# A nanobody against the helical face of a WXG100 protein

Let's begin with a methionine. It lies on a helical face of our target, a WXG100 family type VII secretion protein from Pseudobutyrivibrio, and a phenylalanine, a leucine and a valine from our starting nanobody gather around its flexible, greasy side chain. Every structure and outcome you will meet comes from computational prediction, and none has been tested at the bench.

Here is the target: MAKAGMETDIVSDKLRDLVTKAGNLDDISTGVNNLAAPLSEAWGGADAAAAVDYINALSTKMASMSEEIMKIHGWAETTMNNYIDEANKGANAYE

And here is the starting nanobody: EVQLVESGGGVVQPGGSLRLSCVASRITISGRFMAWYRQTPGNQRDWLATIYSPDLKVYADSVKGRFTVSRDNAKNTVYLQMNSLRPEDTALYYCRDLTGDYWGQGTLVTVSS

We number each chain sequentially, without an antibody numbering scheme, which makes our methionine the target's Met70. The binder meets this face with all three CDR loops and with its framework, where residues 43 to 47 lie along the target from Gly74 to Asp85. We compare each mutant with the parent, meaning the best design so far.

## Around the target's Met70 and Val19

We start in CDR1 with Phe33Asn. The binder's phenylalanine rests on the target's Val19, Ala22, Gly23 and Met70. The mutant is a far poorer predicted binder, and no reliable bound arrangement emerges for it. That patch offers mostly nonpolar surface, so a small amide probably covers too little of it and finds few hydrogen-bond partners. We keep the phenylalanine.

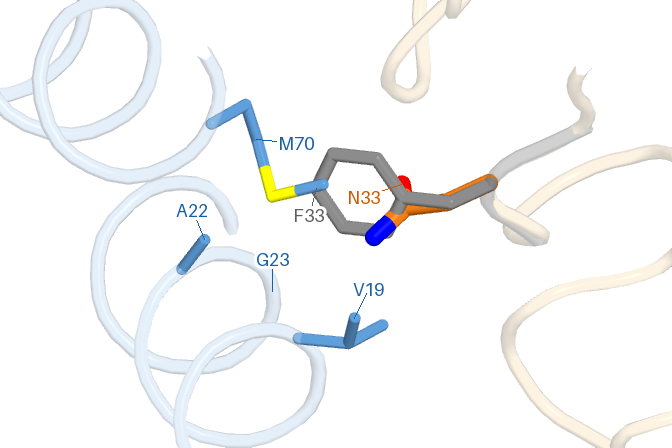
Phe33Asn is laid onto the parent's pose, with the old side chain in gray, the new one in orange and the target's Val19, Ala22, Gly23 and Met70 in blue. These views use one predicted model apiece and draw its polar contacts as dashes; the discussion ignores those that don't recur across predictions.

Now to CDR2 and Leu56Phe. This leucine sits against the target's Ser66, Glu67 and Met70. The mutant is predicted to bind better and becomes the parent. The ring keeps those neighbors and also reaches the target's Asp26, so it plausibly fills the space between the helices more fully. Elsewhere, the binder's Trp47 gains a backbone hydrogen bond to Thr78, its Val58 meets Glu67, and its Asp61 forms a salt bridge with Lys71. Some of the benefit may come from this wider settling.

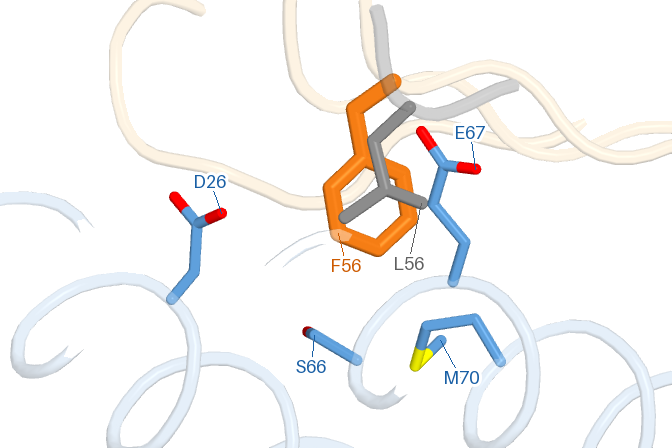
Leu56Phe is shown with the target's Asp26, Ser66, Glu67 and Met70.

Next door, we have Asp55Arg, at a residue that only grazes the target's Glu67. Predicted binding is essentially unchanged. You might expect a positive charge to pay off near a glutamate, but the arginine is just as loosely engaged, and both side chains probably face mostly water. Asp55 stays.

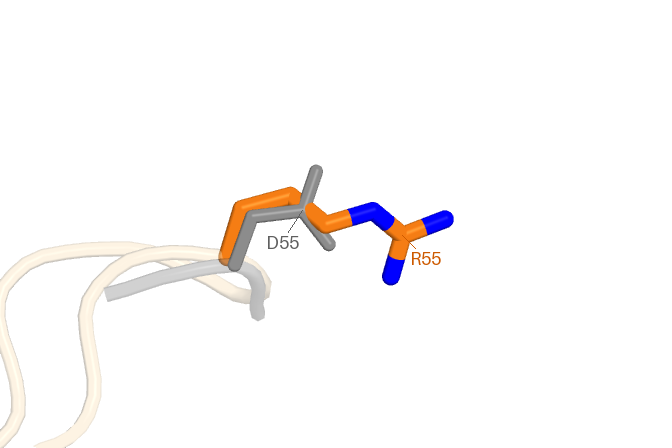
Asp55Arg is shown with no target residue near enough to be drawn.

In CDR3, Thr99Asp replaces a threonine that brushes the target's Val19. This substitution is expected to hurt, so we leave it behind. The aspartate makes the same faint contact, which leaves the result unexplained. A charge beside a nonpolar patch may be costly, or the loop may prefer threonine for its own shape.

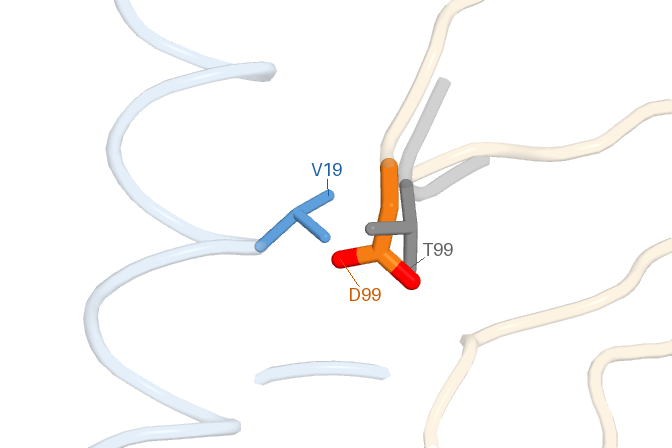
Thr99Asp is shown beside the target's Val19.

Back in CDR2, consider Val58His. The parent's valine nestles against the target's Glu67, Met70 and Lys71. Predicted binding is much weaker, and we retain the valine. Histidine still touches Glu67 and Lys71 but loses Met70. The binder also gives up the Trp47 hydrogen bond to Thr78, the Phe56 contact with Asp26 and the Asp61 salt bridge to Lys71. A larger, more polar ring seems to fit badly here and to unsettle the surrounding interface.

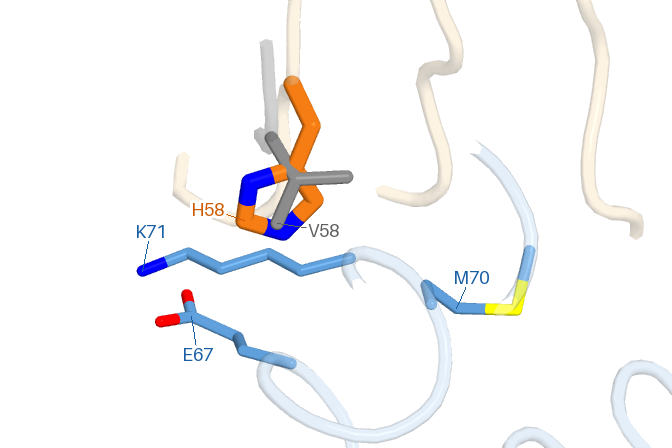
Val58His is shown with the target's Glu67, Met70 and Lys71.

## From the target's Arg16 across to Glu77

Asp101Lys reverses a charge in CDR3, where the aspartate forms a salt bridge with the target's Arg16. The reversal is computed to be unfavorable, and the parent stands. Lysine lies against Arg16, bringing positive charge next to positive charge. Repulsion, the lost bridge or both could account for the result.

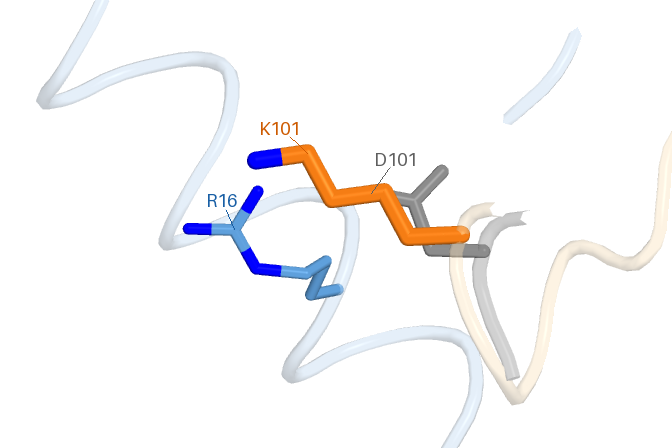
Asp101Lys is shown with the target's Arg16.

We return to CDR1 for Phe33Gln, again replacing the ring that covers the target's Val19, Ala22, Gly23 and Met70. This mutant is predicted to bind far worse and is set aside. It cannot be placed on the target with any confidence. Glutamine is longer than asparagine, but the extra reach apparently does not make up for putting a polar amide on a nonpolar surface.

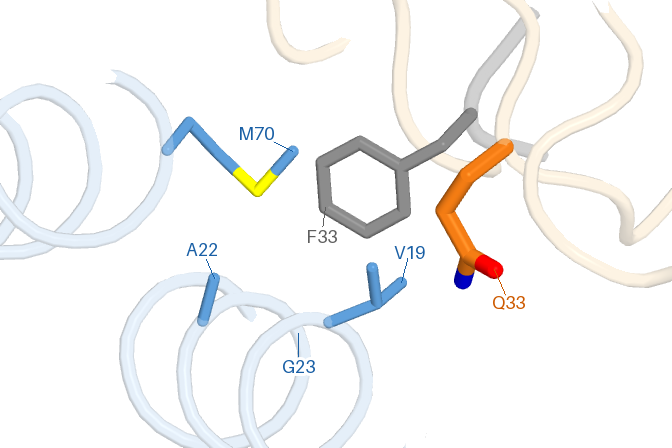
Phe33Gln is shown with the target's Val19, Ala22, Gly23 and Met70.

What about Arg96Lys? The binder's arginine, in CDR3, makes a salt bridge with the target's Glu77. The lysine version is a poorer predicted binder, so arginine stays. The bridge survives, and the contacts alone do not tell us why the two differ. Perhaps arginine's longer reach and flat guanidinium group give a better hydrogen-bonding geometry with the carboxylate.

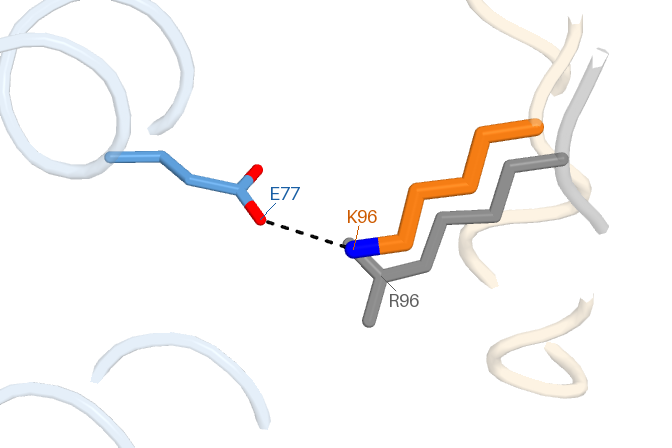
Arg96Lys is shown with the target's Glu77.

Along the same loop comes Leu98Phe. In this parent, the leucine leans on the target's His73. The substitution is expected to hurt badly, and we do not keep it. With no dependable pose, we can only infer the cause: a rigid ring may be too bulky for the space by His73. Notice that the same exchange is computed to be favorable at position 56, so its effect depends on the surroundings.

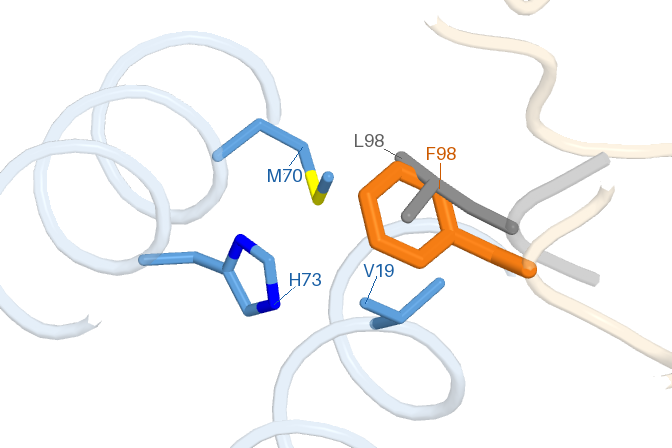
Leu98Phe is shown with the target's Val19, Met70 and His73.

With Arg96Phe, we put a ring in place of the binder's salt-bridge partner for the target's Glu77. Predicted binding is far weaker, the docking becomes uncertain, and the parent remains. Phenylalanine has neither a charge nor a side-chain hydrogen-bond donor to offer the glutamate. Taken with the lysine mutant, this suggests that both positive charge and arginine's particular shape matter.

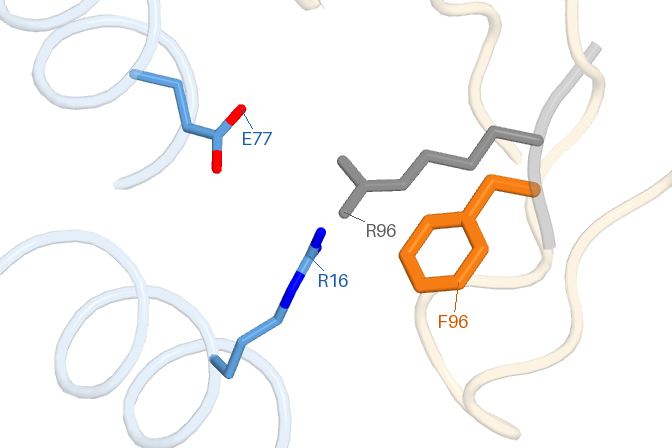
Arg96Phe is shown with the target's Arg16 and Glu77.

## Along the helix that carries the target's Asp26

Now take Ser53Arg, in CDR2, where the serine has no lasting contact with the target. The mutant is a better predicted binder, and we carry it forward as the parent. Arginine forms a salt bridge with the target's Asp26, apparently spanning a gap that serine cannot. Beside it, the binder's Tyr52 comes to rest on Gly23 and recovers the hydrogen bond to Asp27 that it has in the starting design. Compare arginine at position 55, which finds no firm partner: added charge seems useful when it can actually reach one.

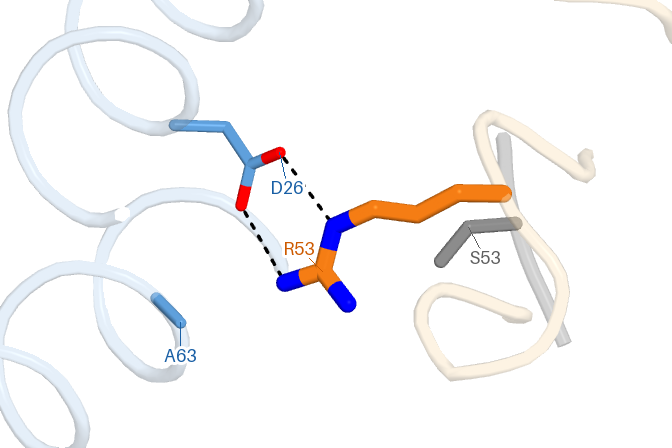
Ser53Arg is shown with the target's Asp26 and Ala63.

Phe33Val brings us back to the ring lying over the target's Val19, Ala22, Gly23 and Met70. This substitution is computed to be strongly unfavorable and goes no further. No convincing complex emerges. Valine is nonpolar, so greasiness alone is evidently not enough, and its short, branched side chain probably cannot span the patch.

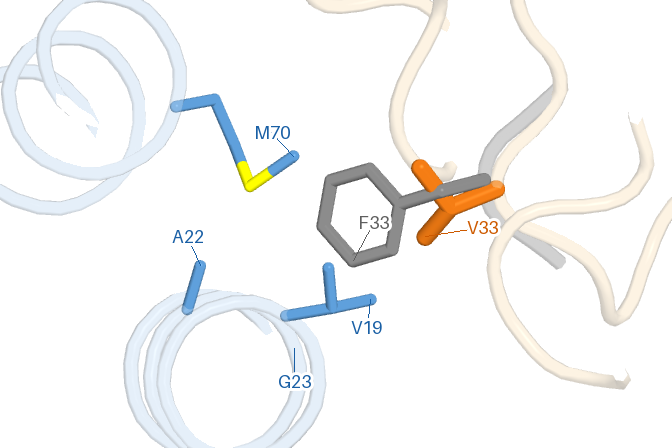
Phe33Val is laid onto the parent's pose, with the target's Val19, Ala22, Gly23 and Met70.

Phe33Leu puts a longer aliphatic side chain in place of that same ring, over the same target patch. It is predicted to bind worse, though less drastically than the other mutants at this position, and Phe33 stays. Leucine holds on to Val19 and Met70 but loses Ala22 and Gly23. Alanine and glycine leave a low, open stretch of helix, which a broad, flat ring seems best able to cover.

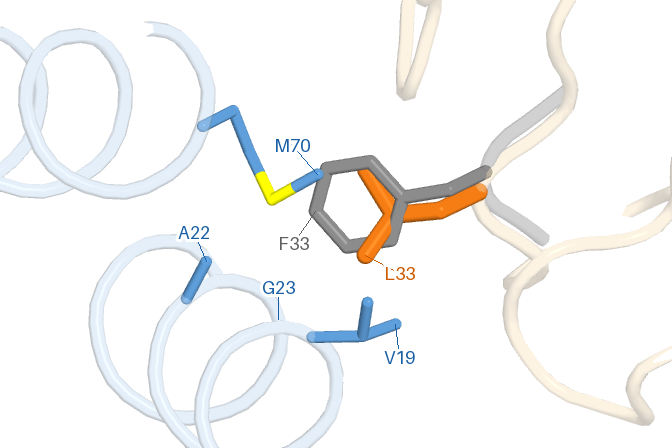
Phe33Leu is shown with the target's Val19, Ala22, Gly23 and Met70.

In CDR2 again, we have Tyr52Arg. The tyrosine lies against the target's Gly23 and Asp26 and hydrogen-bonds to Asp27. Predicted binding is stronger, and this mutant takes over as the parent. Arginine preserves the packing on Gly23 and Asp26 while forming salt bridges with Asp26 and Asp27. The likely advantage is that it covers similar ground and also answers the negative charge. Farther away, the binder's Asp46 meets Thr78 and its Trp47 meets Lys71, while its Leu98 loses an on-and-off contact with Val19.

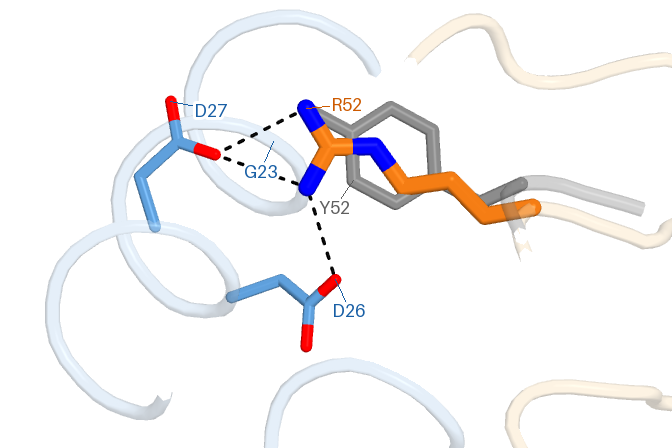
Tyr52Arg is shown with the target's Gly23, Asp26 and Asp27.

Phe56Ser exchanges the ring that touches the target's Asp26, Ser66, Glu67 and Met70 for a small hydroxyl side chain. The mutant is a poorer predicted binder, so we hold on to Phe56. Serine makes no stable contact with the target. The binder's Arg52 picks up hydrogen bonds to Ser66 and the Ala63 backbone, and its Gln44 gains one to Asp85, but framework packing against Thr78, Ile84 and Asp85 is reduced. The new polar contacts apparently cannot repay the lost packing.

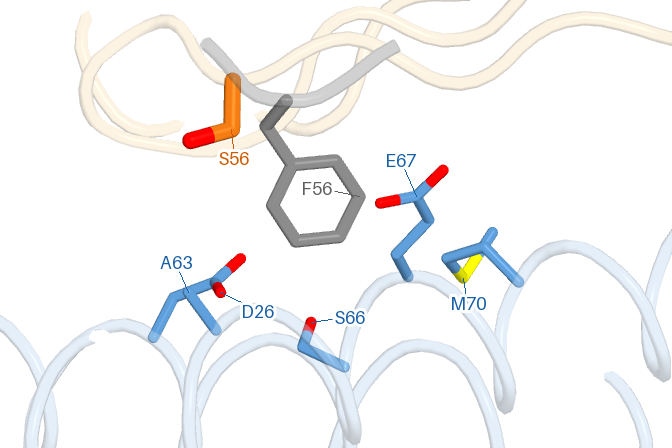
Phe56Ser is shown with the target's Asp26, Ala63, Ser66, Glu67 and Met70.

Asp101Glu lengthens the CDR3 side chain that forms a salt bridge with the target's Arg16. It is predicted to bind about as well as the parent, which we keep. Glutamate rests against Arg16 without forming the bridge. So that bridge looks dispensable, and the lysine mutant's trouble may owe more to its positive charge.

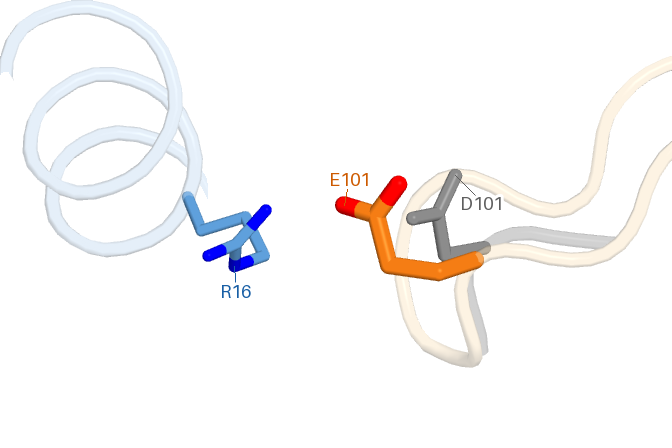
Asp101Glu is shown with the target's Arg16.

## The interface as a whole

Our best design carries Leu56Phe, Ser53Arg and Tyr52Arg, all in CDR2. It is a far better predicted binder than the starting nanobody, and its interface is modelled with confidence.

Here is its sequence: EVQLVESGGGVVQPGGSLRLSCVASRITISGRFMAWYRQTPGNQRDWLATIRRPDFKVYADSVKGRFTVSRDNAKNTVYLQMNSLRPEDTALYYCRDLTGDYWGQGTLVTVSS

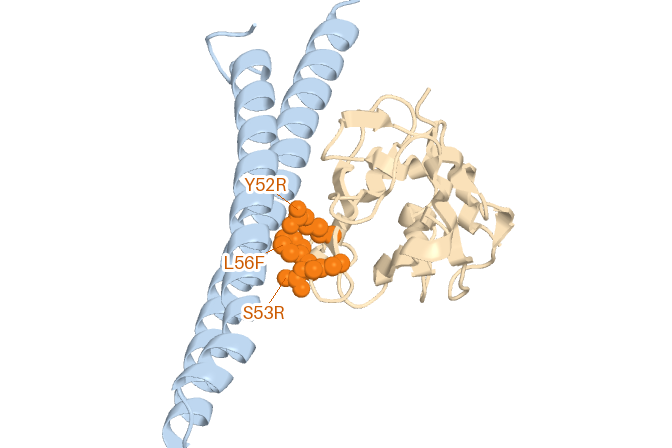
The whole final complex is shown with the target in pale blue, the binder in pale orange and the side chains that differ from the start as orange spheres.

So what does this target want? The predictions favor a nonpolar core around its Met70. The binder supplies a broad aromatic ring at position 33 to cover Val19, Ala22 and Gly23, another at 56 to reach toward Asp26, a compact valine at 58 and a leucine at 98 against His73. Around that core, they favor arginines at binder positions 52 and 53 for the target's Asp26 and Asp27, arginine at 96 for Glu77, and either acidic residue at 101 facing Arg16. Position 55 tolerates either charge. The framework contacts from Lys71 to Asp85 complete the modelled interface, though no mutant tests them directly.

The same predictions argue against smaller or polar side chains at binder position 33, serine at 56, bulkier rings at 58 and 98, and aspartate at 99. They also disfavor trading Arg96 for lysine or phenylalanine, and setting a positive charge at 101 against the target's Arg16.